The target is a bacterial protein of the nuclear transport factor 2 family, and the sequence used may be one domain of it.

Target sequence: MTQAEGTQPLDELIEAVHWYFDALYEGDAELFAKVMHPRVRLFSATDEPMVELDLPTYMDIVRNRPSPASRNDPRHDRVLSIEVATPTTAHVRVQDAVLPKMFTDDLTFLRVDGQWKIVSKVWHYVLAEPGAPKV

Starting nanobody: QVQLQESGGGLVQAGGSLRLSCAASGRTESIILMGWFRQAPGKEREFVAAILWNGNGTNYADSVKGRFTISRDNAKNTVYLQMNSLKPEDTAVYYCAALLYLGRRRLSRYWGQGTQVTVSS

The site covered the target's N-terminal loop (E5 to Q8), a helical face from P9 to D22, nearby L31, and a strand from V79 to V84. Both chains are numbered sequentially, with no antibody numbering scheme. All structures and outcomes here were computed, and none was tested in the laboratory. Each mutant was made from and compared with the template, the best design up to that point.

## Mutant 1: I32W, L33M and L52V

In the binder's CDR1, I32 lay against target I14 and H18, and L33 against L10 and I14. In CDR2, L52 rested on target V79, S81 and I82. Together the substitutions were predicted to impair binding severely, leaving no reliable pose. Tryptophan may have crowded the helix, or valine fallen short of the strand, but their effects could not be separated.

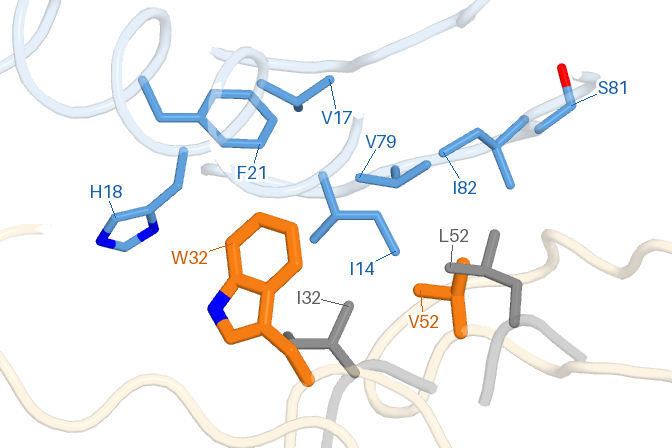
Binder I32W and L52V near target I14, H18, V79 and I82, with old side chains gray, new ones orange and target residues blue. Dashes in these pictures mark polar contacts in a single prediction; the text follows the consensus of the predictions, so the two can differ.

## Mutant 2: R109E

The binder's R109, in CDR3, formed a salt bridge with target D11. Reversing its charge brought a large predicted loss, and the nanobody could no longer be placed with confidence. Glutamate probably turned an attraction to D11 into a repulsion.

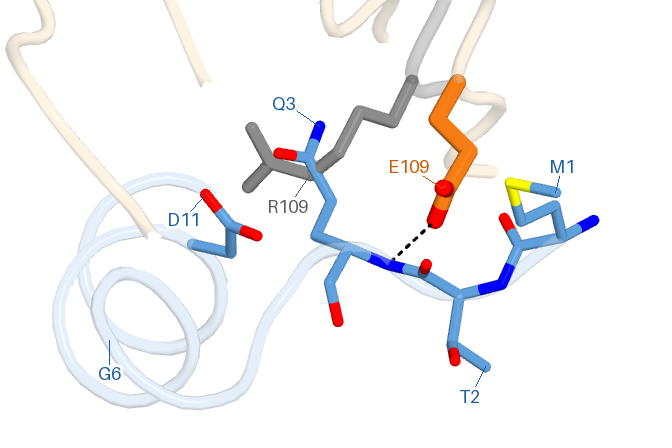
Binder R109E with target G6 and D11.

## Mutant 3: N56L

In CDR2, the binder's N56 made backbone-to-backbone hydrogen bonds with target L80 and I82 and leaned on S81. Leucine was predicted to impair binding greatly, and no dependable pose emerged. Since leucine retains the backbone groups that made those bonds, the contacts did not explain the result.

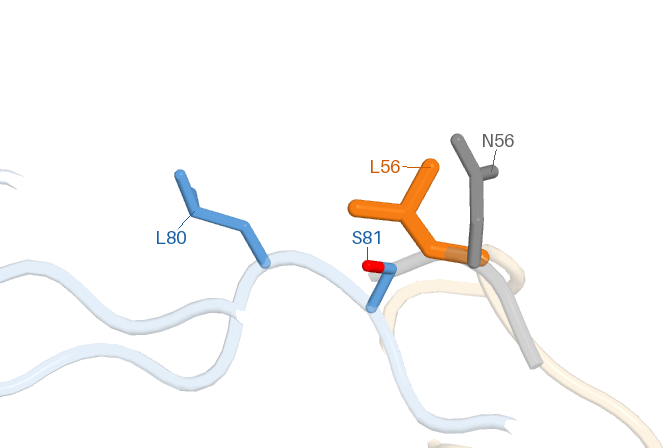
Binder N56L beside target L80 and S81, with the mutant laid onto the template's pose.

## Mutant 4: R109K

Lysine replaced the binder arginine that paired with target D11. This was predicted to improve binding, and the mutant became the template. K109 kept the salt bridge and added a hydrogen bond to the backbone of target G6. Binder F37 and W111 also met G6 and N59 reached target L10, while R45 lost its salt bridge to target E5 and W111 left that residue. The shorter side chain may have let the target's loop settle closer while preserving the charge pair.

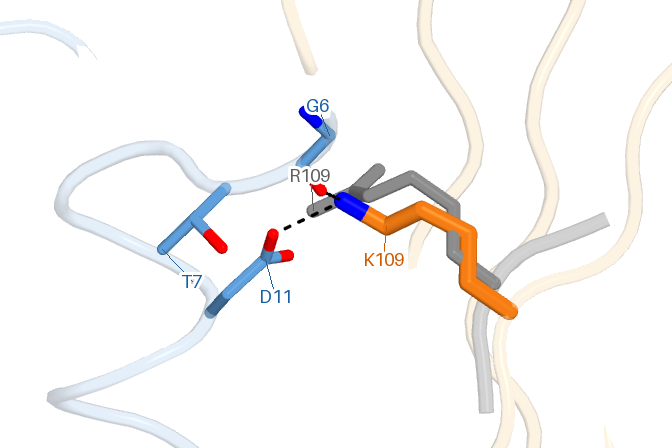
Binder R109K with target G6, T7 and D11.

## Mutant 5: L99I, Y101W and L107A

In the binder's CDR3, L99 touched target D11 and I14, Y101 lay on H18 and hydrogen-bonded to D22, and L107 covered I14 and E15. The combination gave a predicted loss and was dropped. W101 spread over target E15, H18 and W19 without bonding to D22, I99 touched only D11, and A107 kept just a backbone hydrogen bond to E15. Binder R105 shifted its backbone bond from target D22 to W19 and formed a salt bridge with D22. Losing the tyrosine hydroxyl or thinning the nonpolar packing could each have contributed.

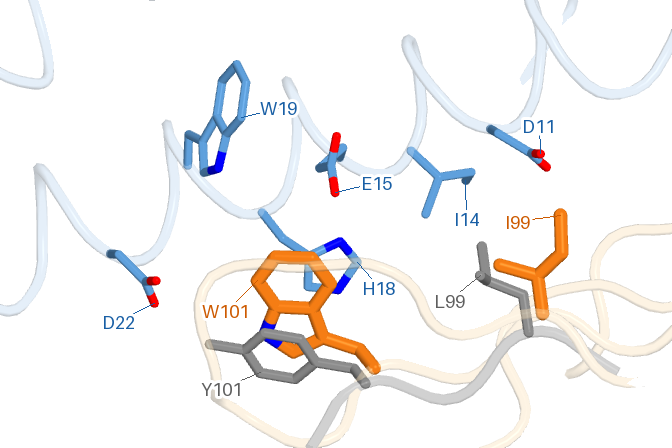
Binder Y101W and L99I with target D11, I14, H18, W19 and D22.

## Mutant 6: N56I

Isoleucine replaced the binder asparagine that sat on target S81 and bonded to the backbone of L80 and I82. Predicted binding was essentially unchanged, so the template stood. I56 kept the backbone bonds but left S81, suggesting that the main chain mattered most here. Why isoleucine was tolerated when its isomer leucine was not, on the earlier template, remained unclear.

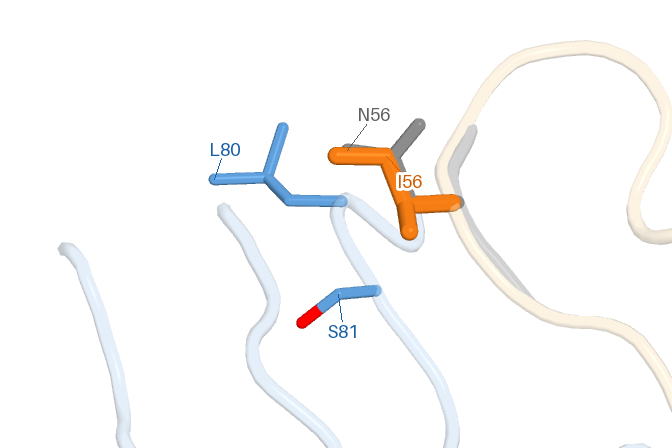
Binder N56I beside target L80 and S81.

## Mutant 7: L99M

The binder's L99 lay against target D11 and I14. Methionine made little difference to predicted binding and was not kept. M99 touched only D11, binder L33 and L107 also lost contact with target I14, and binder R105 gained a salt bridge to target E26. These changes may have offset one another.

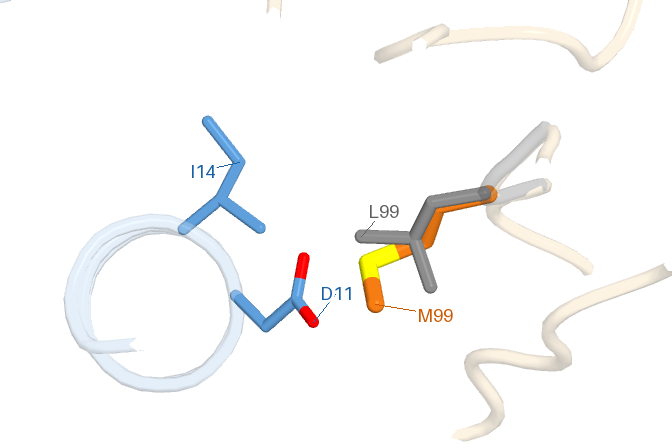
Binder L99M with target D11 and I14.

## Mutant 8: L52V and G55W

In CDR2, the binder's L52 rested on the target strand, while G55 only grazed target V79 and L80. A large predicted loss followed, with no trustworthy pose. Tryptophan may not have fitted a turn that relied on glycine's flexibility. L52V had now appeared in two mutants with large losses, though never alone.

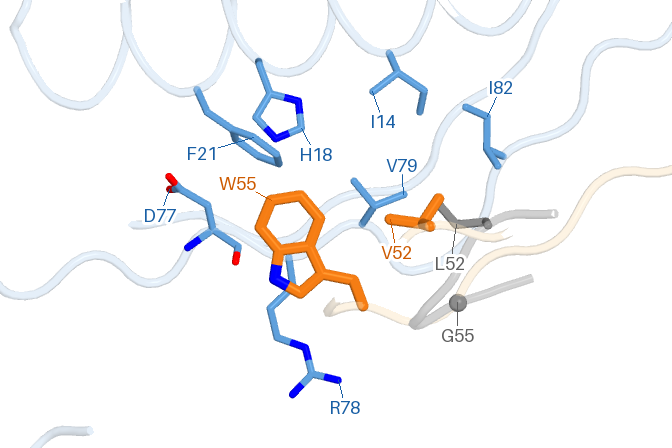
Binder L52V and G55W near target I14, R78, V79 and I82.

## Mutant 9: L99I and R105K

The binder's L99 touched target D11 and I14. Further along CDR3, R105 lay across target W19, D22 and L31, with a backbone hydrogen bond to D22. Although both substitutions were conservative, the pair was predicted to impair binding sharply, and the pose became uncertain. The contacts offered no clear cause, and neither substitution was tried alone.

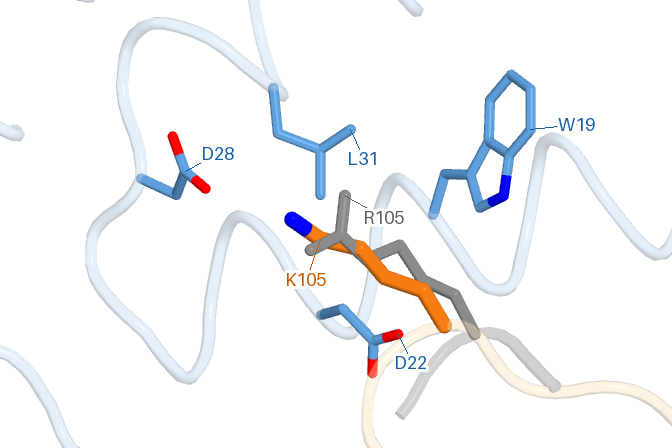
Binder R105K with target W19, D22, D28 and L31.

## Mutant 10: I32V and N54E

The binder's I32 sat on target I14 and H18, and N54 in CDR2 brushed target R78 and V79. The result was a predicted gain, and both substitutions entered the template. V32 kept the same partners, while E54 only skimmed V79. Binder L33 and L99 left target I14, L33 met D11, and binder L52 moved from V79 toward L10. Binder R105 came near the like-charged target K34. The smaller valine may have reseated the loops, or glutamate may have been drawn toward target R78, but neither could be credited separately.

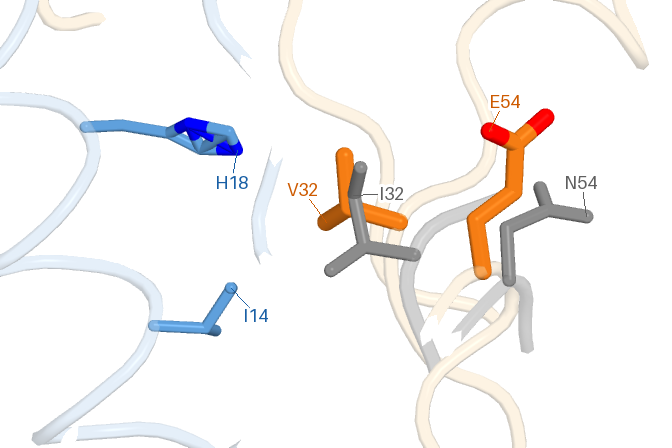
Binder I32V and N54E, with target I14 and H18.

## Mutant 11: L33I

The binder's L33 now touched target L10 and D11. Isoleucine was predicted to improve binding and was carried forward. I33 contacted L10 and regained I14, although binder R105 lost a salt bridge to target D28. The differently branched side chain probably fitted this nonpolar patch better, trading an acidic neighbor for a hydrophobic one.

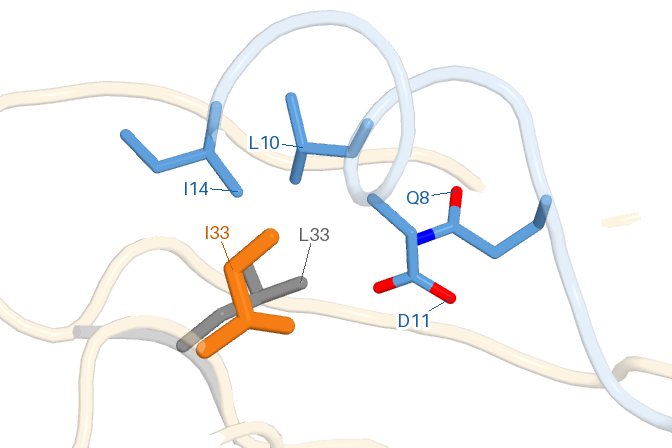
Binder L33I with target L10, D11 and I14.

## Mutant 12: E54W and T58V

In this template, the binder's E54 formed a salt bridge with target R78, and T58, also in CDR2, made only glancing contact with target L10. The double substitution produced a large predicted loss and no convincing pose. Removing the charge pair was a plausible cause, but tryptophan's bulk or the loss of the threonine hydroxyl could also have mattered.

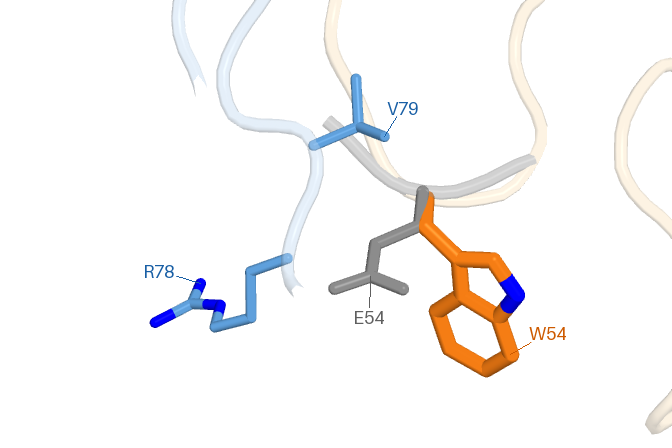
Binder E54W near target R78 and V79, with the mutant laid onto the template's pose.

## Mutant 13: N56E

The binder's N56 still paired through its backbone with target L80 and I82. With glutamate, predicted binding held about level, and the template stayed. E56 preserved those bonds and added contact with target S81, which apparently counted for little.

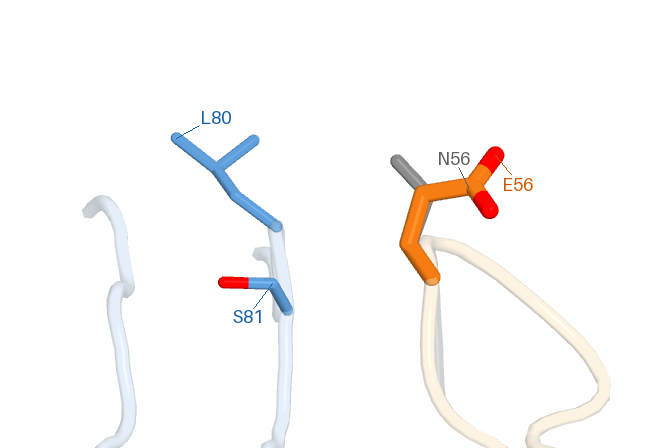
Binder N56E beside target L80 and S81.

## Mutant 14: N56E, R105Q and L107I

The binder's N56 bonded to the target strand, R105 lay on target W19 and L31 close to K34, and L107 touched target E15. This set was predicted to improve binding and became the template. E56 behaved as before, and I107 stayed on E15. Q105 kept W19 and L31, hydrogen-bonded to target D22 and put no positive charge beside K34. Because N56E alone had been neutral, the gain probably involved the CDR3 substitutions. Relief of charge repulsion was an attractive explanation, but R105Q was not isolated.

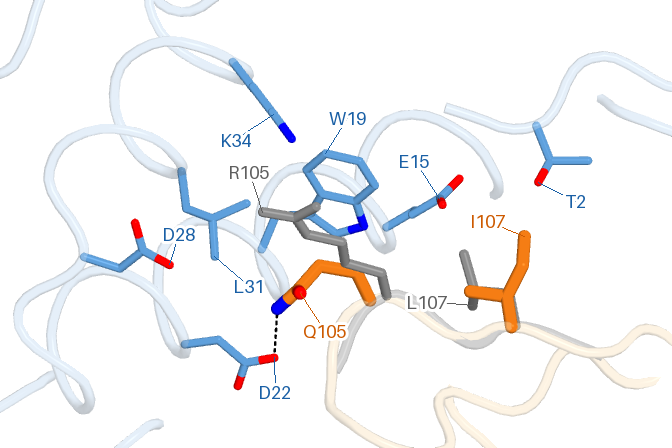
Binder R105Q and L107I with target E15, W19, D22, L31 and K34.

## Mutant 15: L52Y

The binder's L52 now nestled among target L10, I14 and I82. Tyrosine was predicted to impair binding heavily, and no pose could be trusted. Its rigid ring and polar hydroxyl were probably ill suited to this nonpolar space between helix and strand.

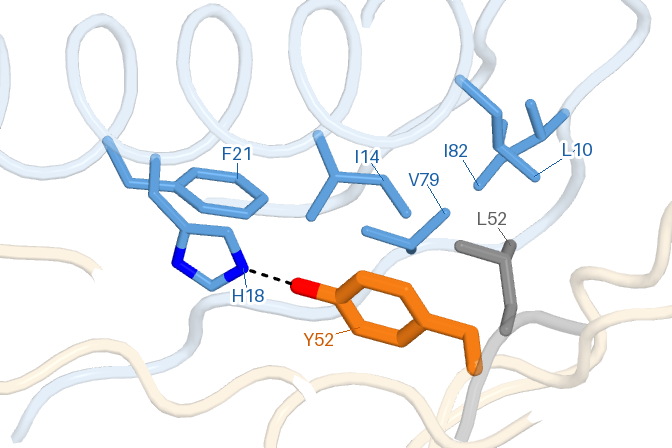
Binder L52Y near target L10, I14, V79 and I82.

## Mutant 16: I33F

The binder's I33 rested on target L10 and I14. Phenylalanine led to a large predicted loss, with no well-defined pose. As it is also hydrophobic, the likely problem was a ring too bulky for the space isoleucine filled.

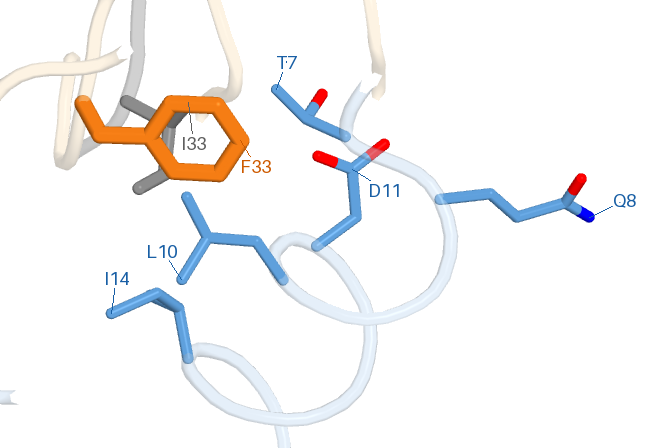
Binder I33F with target Q8, L10, D11 and I14.

## What the predictions favored

The best design was mutant 14, carrying I32V, L33I, N54E, N56E, R105Q, L107I and R109K. It showed a large predicted gain over the start and a confidently modelled interface.

Final nanobody: QVQLQESGGGLVQAGGSLRLSCAASGRTESIVIMGWFRQAPGKEREFVAAILWEGEGTNYADSVKGRFTISRDNAKNTVYLQMNSLKPEDTAVYYCAALLYLGRQRISKYWGQGTQVTVSS

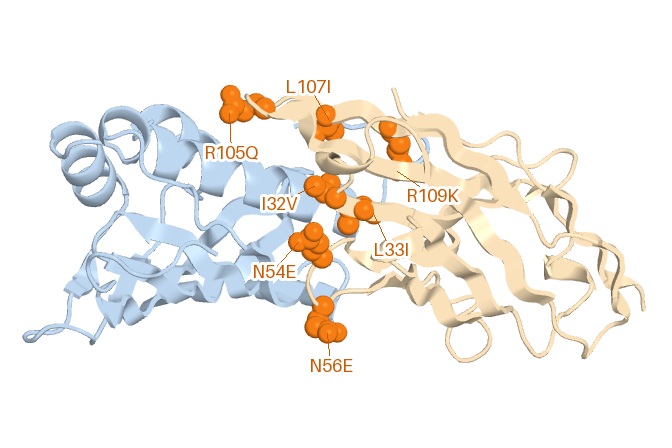
The final complex, with the target pale blue, the binder pale orange and side chains that differ from the start as orange spheres.

The predictions favored compact aliphatic side chains over target L10, I14, H18 and I82, with binder V32, I33 and L52 forming the core. They also favored a positive charge at binder position 109 facing target D11, lysine more than arginine. Binder position 56 paired with the target strand through its backbone and accepted asparagine, isoleucine or glutamate.

Support for the other positions came from combined substitutions. Binder Y101 and Q105 supplied hydrogen bonds to target D22, with Q105 also covering W19 and L31 without a charge near K34. Binder L99 and I107 lay along target D11 and E15, and an acidic residue at binder position 54 suited the neighborhood of target R78.

The predictions argued against aromatic rings at binder positions 33 and 52, an acid at 109 and leucine at 56. Tryptophan at 32, 54, 55 or 101, valine at 52 and isoleucine at 99 also warranted caution, although each accompanied predicted losses only in combination with other substitutions.